# Designing a minibinder against a putative nitroreductase

The target is a putative nitroreductase TM1586 domain-containing protein from the Terrabacteria group, and the sequence used may be just one domain of it. Its binding site consists mostly of loops, with some helical segments.

Target sequence: MNTEVIRERKSVRTYKKQEIPEQTLDKVKNYLQKDTGLFEVPIEFTILNAKNDNVSSPVIIGADTYIAGKYRRQKNAEISFGYAFEKFVLYATSLGLGTVWLAATIDRKAFEKAVHLKEDEVMPAVTPLGFAAEKRSIREGMMRKGLKSDSRRPFEQLFFQDDFQKPLNQAASGIWNLPLEMVRLAPSATNKQPWRAVAEKDRVHFYEKKTKGYAKESTGDIQKVDLGIALCHFEIAAEESGLKGRFIQTDPGIPVAENTEYIATFELEG

The starting binder has 68 residues, arranged as three helices and a short tail.

Starting sequence: MTKEELKEVLEFLESIEEFFEEKGGSDDNDDYLERLEELIDEVKEALKKDDYDDAIEKVSEFIFYNPR

All structures and binding effects here are computed, and only experiments could confirm them. Each variant is made by editing the current lead, the best binder so far, and is compared with it.

## The binder's C-terminal end

Q: What happens when Asn66Tyr and Pro67Glu are made together?

A: They give a predicted gain, and this variant becomes the current lead. Tyr66 keeps the asparagine's contact with target Thr190 and also reaches target Ala104. Pro67 made a backbone hydrogen bond with target Thr190, whereas Glu67 lies along target Leu102 to Thr105, hydrogen bonding to the backbone of Ala103, Ala104 and Thr105 and to the Thr105 side chain. A carboxylate suits a run of backbone NH groups, though this pair cannot show how much each edit contributes.

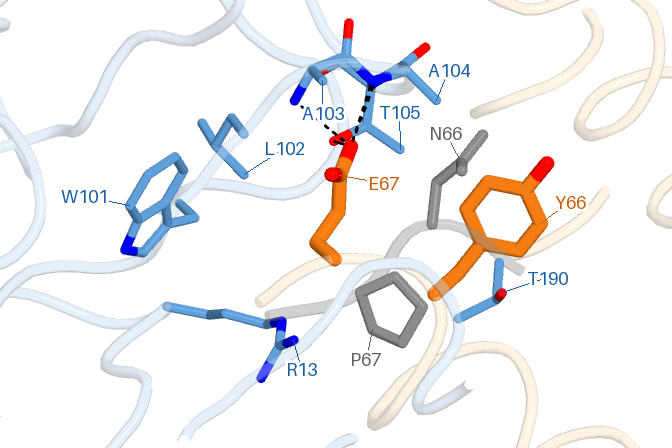
Pro67Glu and Asn66Tyr near target Leu102 to Thr105 and Thr190, with old side chains gray, new ones orange and target residues blue. Each close-up shows one of several predicted models, with close polar atoms joined by dashes; the description keeps to bonds found in a majority of the models.

Q: How do Glu57Asn and Arg68Met fare?

A: Predicted binding is about the same, so the lead stands. Asn57 gives up the glutamate's salt bridge with target Lys148. Met68 loses the arginine's salt bridge with target Asp226, but still rests against target Trp101, Pro187 and Ser188 and keeps backbone hydrogen bonds to target Ser11 and Trp101. The tail's last residue may depend more on its backbone and length than its charge.

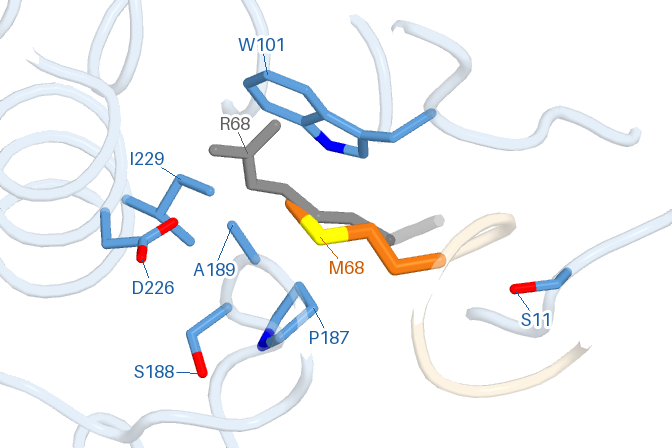
Arg68Met among target Ser11, Trp101, Pro187, Ser188 and Asp226.

## The first helix, the following loop and the C-terminal end

Q: What does Gly25Ala do?

A: It makes no appreciable predicted difference and is not kept. Gly25, in the loop after the first helix, only grazes target Lys109, and alanine has no lasting contact. The added methyl group appears to find nothing to bind.

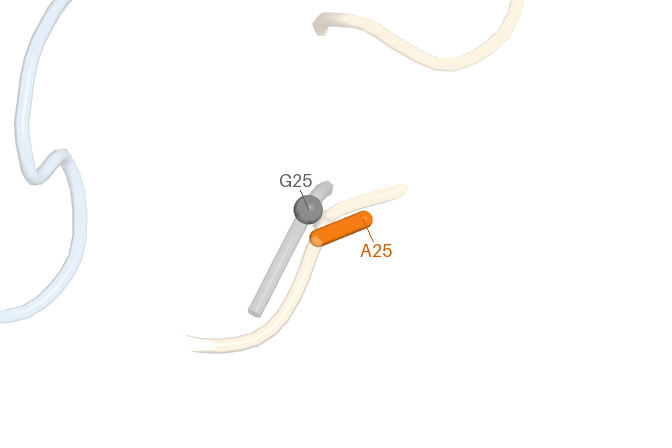
Gly25Ala, with no target residue close enough to be drawn.

Q: And Glu14Leu?

A: The prediction is essentially unchanged, as is the lead. Neither side chain at this first-helix position stays in touch with the target, which probably explains why trading charge for hydrophobicity matters so little.

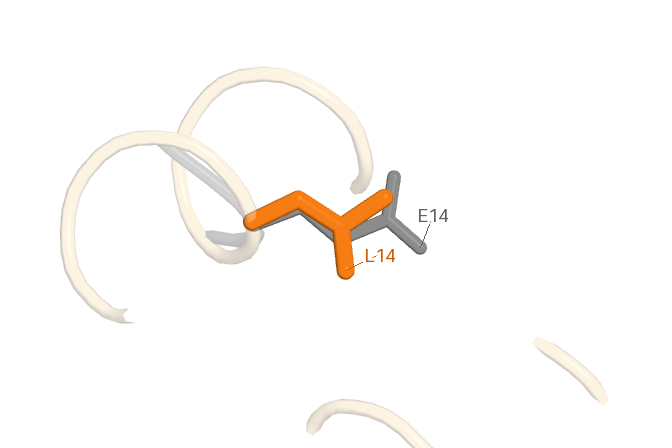
Glu14Leu, with no target residue near enough to show.

Q: What follows from Glu67Gln?

A: A large predicted loss follows, and Glu67 stays. Gln67 hydrogen bonds to target Arg13 but has none of the glutamate's contacts with target Leu102 to Thr105. Binder Glu57 also loses its salt bridge with target Lys148. Glutamine is nearly the same size as glutamate, so the loop probably needs the carboxylate itself, whose charged oxygens both accept hydrogen bonds.

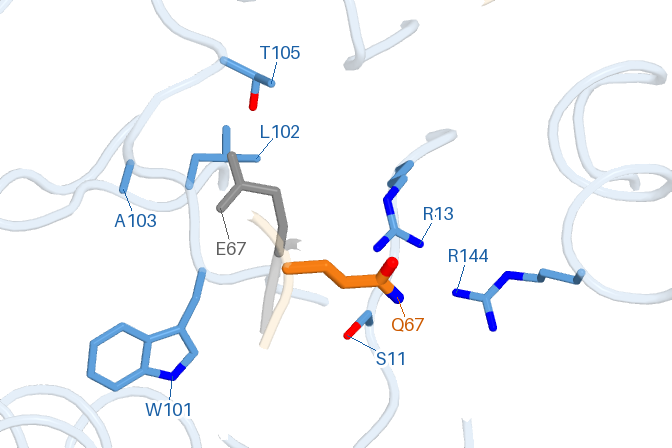
Glu67Gln near target Arg13, Leu102, Ala103 and Thr105.

Q: How does Ile16Glu compare with the lead?

A: It brings a large predicted loss and is dropped. In the lead, Ile16 of the first helix sits against target Pro58 and Val59. The variant cannot be placed reliably on the target, so its contacts are unknown. A likely cause is the cost of burying a charge against nonpolar side chains.

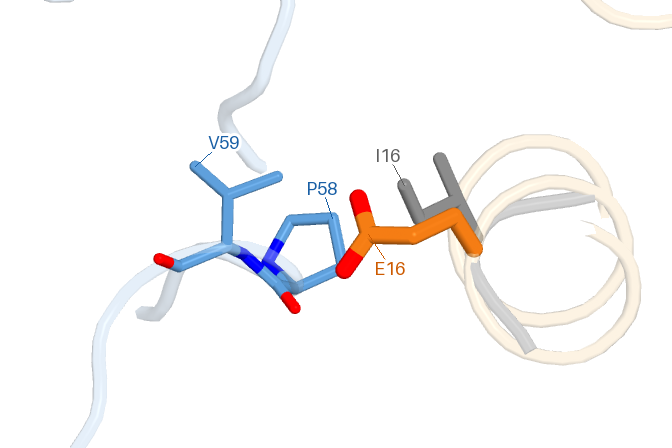
Ile16Glu laid onto the earlier design's pose, beside target Pro58 and Val59.

Q: What is the effect of Phe19Ile with Tyr65Ser?

A: The predicted loss is large, and neither edit is kept. Phe19 covers target Ser56, Ser57, Pro58 and Asp107. Tyr65, ending the third helix, contacts target Leu147, Ser151 and Asn191 and hydrogen bonds to Ser151. No dependable binding arrangement emerges for the variant. Both edits remove an aromatic surface, and either or both could be responsible.

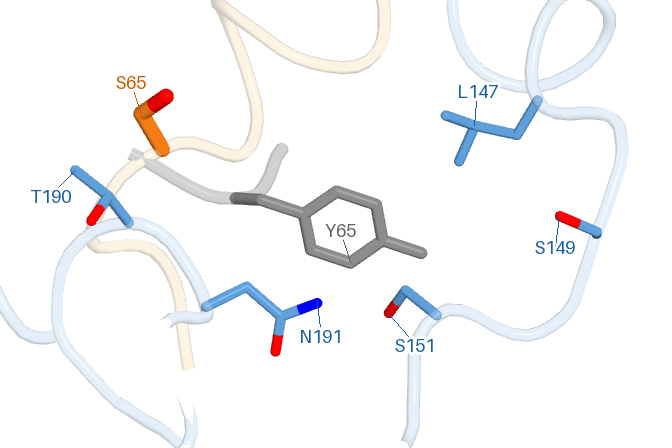
Tyr65Ser laid onto the earlier design's pose, near target Leu147, Ser151, Thr190 and Asn191.

Q: What about Asp27Asn with Phe64Val?

A: Together they are neutral in the prediction, leaving the lead in place. The loop's Asp27 makes a backbone hydrogen bond to target Lys216, while Asn27 bonds to the backbone of target Arg108. On the third helix, Phe64 touches target Glu140, Met143, Arg144 and Leu147; valine keeps Met143 and Leu147 and adds Gly146. A smaller nonpolar side chain seems sufficient here, unless the edits offset each other.

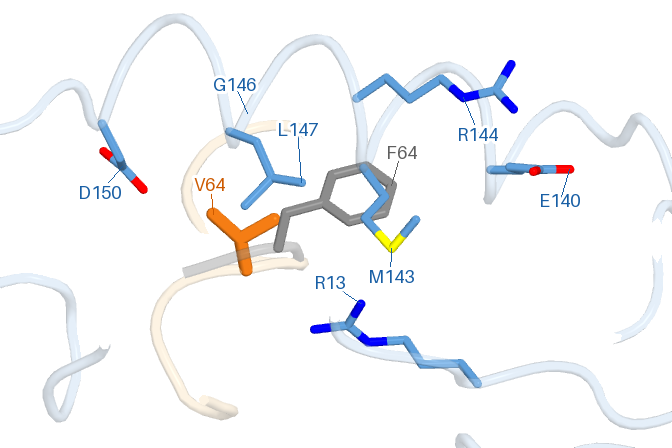
Phe64Val beside target Glu140, Met143, Arg144, Gly146 and Leu147.

## Contacts along the helices and tail

Q: What does Phe12Ser change?

A: The result is a predicted loss, so Phe12 remains. Its ring spans target Val59, Arg139 and Met143, whereas serine reaches only Arg139. The small polar side chain probably leaves a gap between the first helix and the target's nonpolar groups.

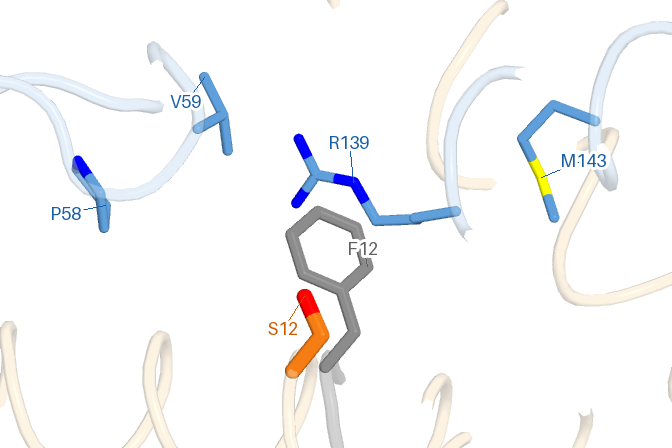
Phe12Ser near target Val59, Arg139 and Met143.

Q: How does Glu67Tyr fare?

A: It is set aside with a predicted loss, though a smaller one than glutamine caused. Tyr67 lies against target Arg13, and the hydrogen bonds to target Ala103, Ala104 and Thr105 disappear. Both uncharged replacements leave this loop, supporting the inference that it prefers a carboxylate. The contacts do not make clear why tyrosine costs less.

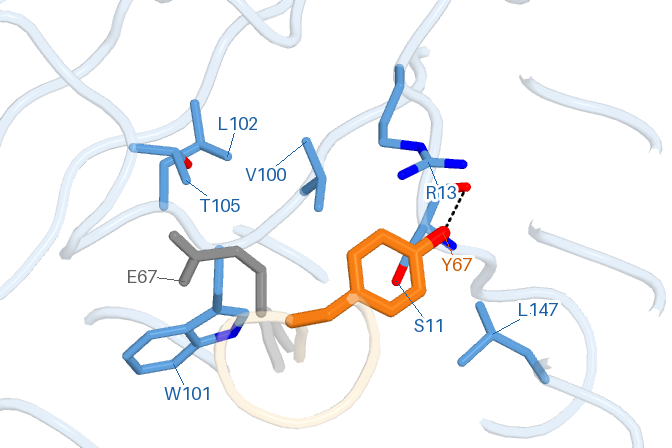
Glu67Tyr near target Arg13, Trp101, Leu102 and Thr105.

Q: What comes of Glu8Tyr?

A: Predicted binding holds level, and the edit is not adopted. Glu8, early in the first helix, touches target Met142, and tyrosine extends that to target Ile138 and Arg139. The extra surface may be too exposed to add much.

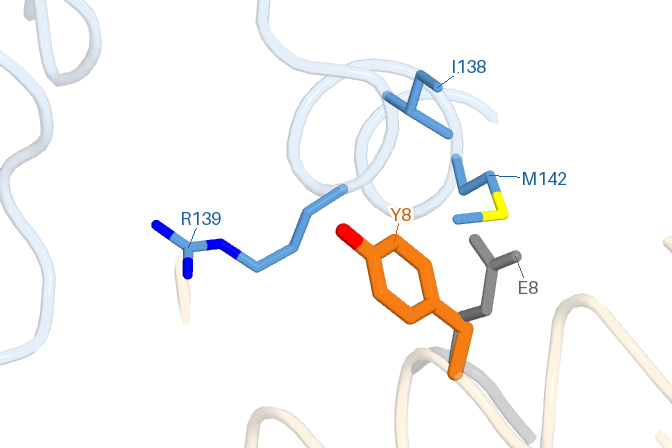
Glu8Tyr beside target Ile138, Arg139 and Met142.

Q: What happens with Phe19Leu and Tyr32His?

A: The pair causes a large predicted loss and is discarded. In the lead, Phe19 lies over target Ser56 to Pro58 and Asp107, and Tyr32 of the second helix meets target Ala104 and Thr105. The variant's placement is too uncertain to read contacts from. Smaller side chains may cover these loops poorly, but Phe19 has changed only alongside other edits, so its own share is unknown.

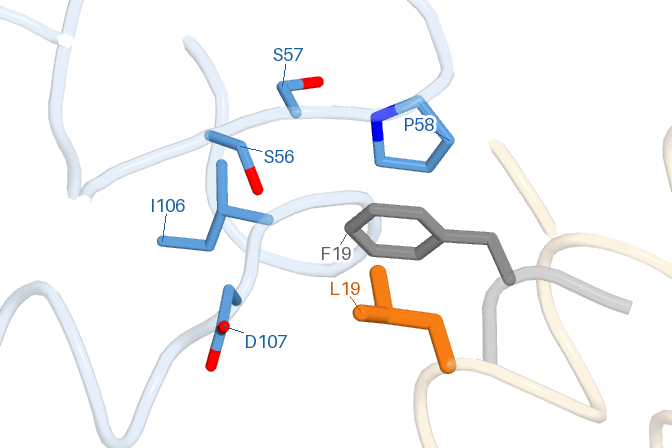
Phe19Leu near target Ser56, Ser57, Pro58 and Asp107.

## The loop after the first helix and the helical faces

Q: What is the effect of Asp28Ile?

A: It yields a predicted gain, and this variant takes over as the current lead. Asp28 forms a salt bridge with target Arg108 and a hydrogen bond with target Thr219, but sits near the like charge of target Glu112. Ile28 still touches Arg108 and Thr219, and binder Asp27 gains a hydrogen bond to target Ser218. Nonpolar contact and relief of repulsion may together outweigh the lost polar bonds. Relief alone is a doubtful explanation, since the close approach to Glu112 also vanishes with Glu8Tyr, without benefit.

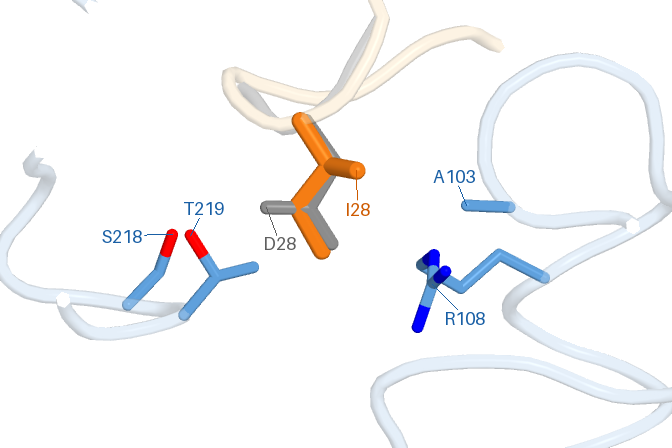
Asp28Ile beside target Arg108, Ser218 and Thr219.

Q: How does Phe64Lys compare?

A: The outcome is a predicted loss, and the lead keeps Phe64. Lysine leaves the ring's place among target Glu140, Met143, Arg144 and Leu147, touching target Ser149 and forming a salt bridge with target Asp150. Since the valine variant retained Met143 and Leu147 and held level, nonpolar contact with them seems worth more than this ion pair.

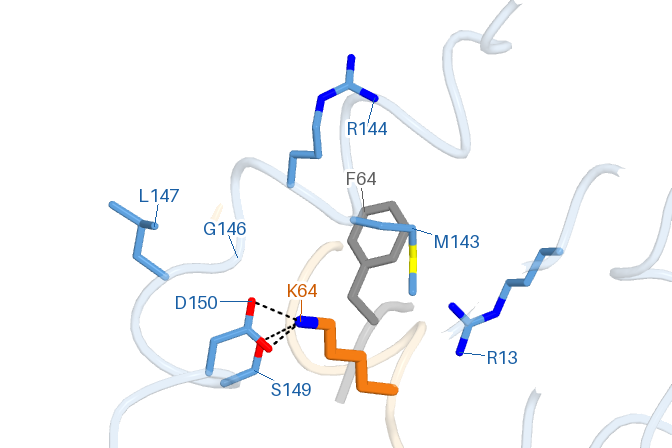
Phe64Lys near target Met143, Leu147, Ser149 and Asp150.

Q: What do Tyr32Asp and Ile63Met do together?

A: They produce a large predicted loss, and both are dropped. The lead sets Tyr32 against target Ala104 and Thr105, and the third helix's Ile63 against target Met143; the variant has no trustworthy bound structure. Aspartate swaps a ring for a charge, and methionine swaps a branched side chain for a flexible one. Both variants that replace Tyr32 suffer badly, which points toward that ring without isolating it.

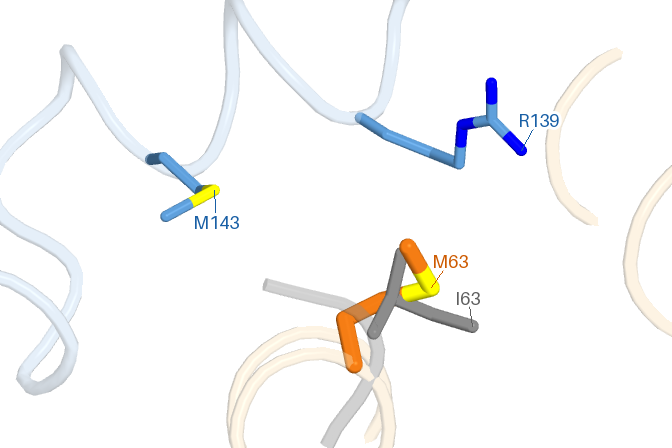
Ile63Met near target Arg139 and Met143.

Q: And Asn29Gln with Ser60Val?

A: A predicted loss rules this pair out. In the loop, Gln29 keeps the asparagine's hydrogen bond to the backbone of target Ala104 and adds one to that of target Ile106. On the third helix, Val60 touches target Met143, Gly146 and Leu147, but loses the serine's hydrogen bond to the Met143 backbone. Binder Phe12 also slips off target Val59. The missing hydroxyl or a shifted fit could explain the loss, and the edits cannot be separated.

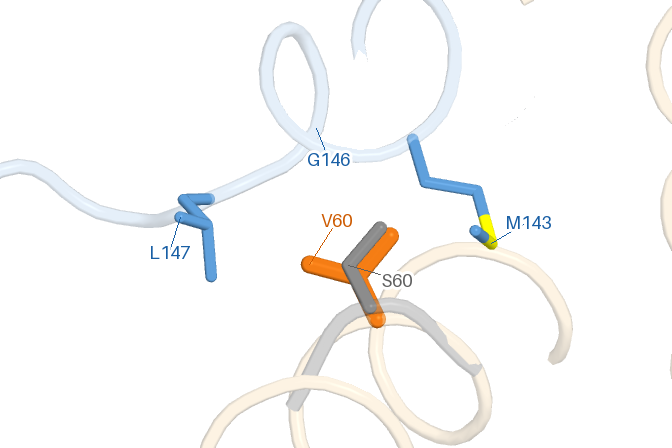
Ser60Val beside target Met143, Gly146 and Leu147.

Q: What does Ser15Glu do?

A: It gives a predicted loss and is not carried forward. Ser15, in the first helix, has no persistent target contact, while Glu15 forms a salt bridge with target Arg139. Meanwhile, binder Phe19 loses touch with target Ser57, and binder Asn29 no longer rests against target Ala104. The new ion pair may pull the binder from a better fit, though the contacts do not settle this.

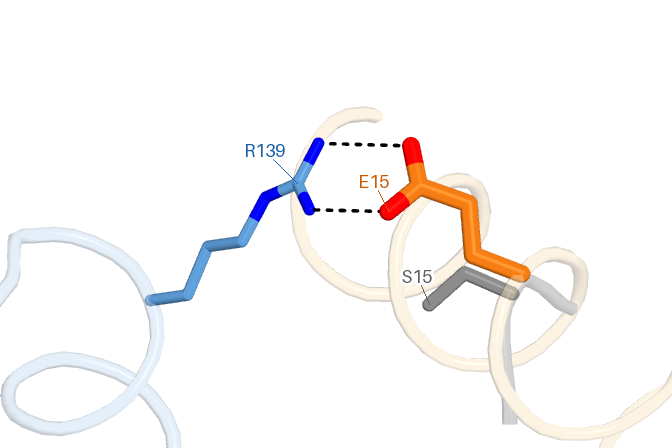
Ser15Glu beside target Arg139.

## What the target wants from a binder

The best design overall carries Asp28Ile, Asn66Tyr and Pro67Glu. It shows a large predicted gain over the start, and its interface is modelled with confidence.

Final sequence: MTKEELKEVLEFLESIEEFFEEKGGSDINDDYLERLEELIDEVKEALKKDDYDDAIEKVSEFIFYYER

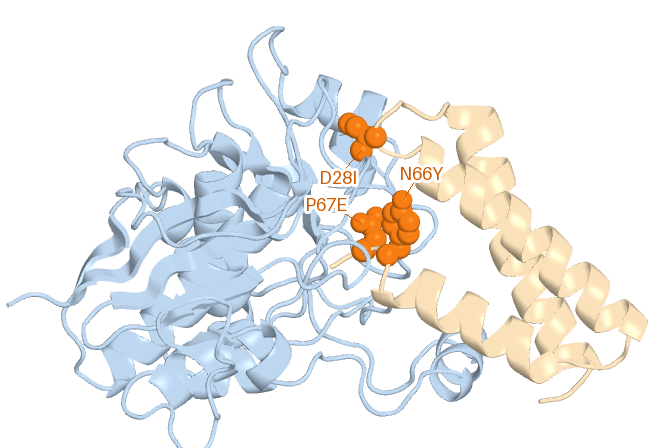
The final complex, with the target pale blue, the binder pale orange and side chains that differ from the start as orange spheres.

The predictions favor glutamate at binder position 67, hydrogen bonded to the target's Ala103 to Thr105 loop. They also favor a nonpolar first-helix face, with a large side chain like Phe12 over target Val59 and Met143, and Ile16 against target Pro58 and Val59. Isoleucine is preferred to aspartate at binder position 28, beside target Arg108 and Thr219, and position 64 suits a nonpolar side chain that reaches target Met143 and Leu147.

On the weaker evidence of paired edits, the binder's aromatic Phe19, Tyr32, Tyr65 and Tyr66 are worth keeping, as are Asn29, Ser60 and Ile63. Binder positions 8, 14 and 25 tolerate the edits tried, and the charges at 57 and 68 appear dispensable when removed together.

The predictions argue against removing the carboxylate at binder position 67, putting polar or charged side chains at 12, 16 or 64, and adding glutamate at 15. A new salt bridge is no assurance of stronger predicted binding to this target, especially when nonpolar contact is given up for it.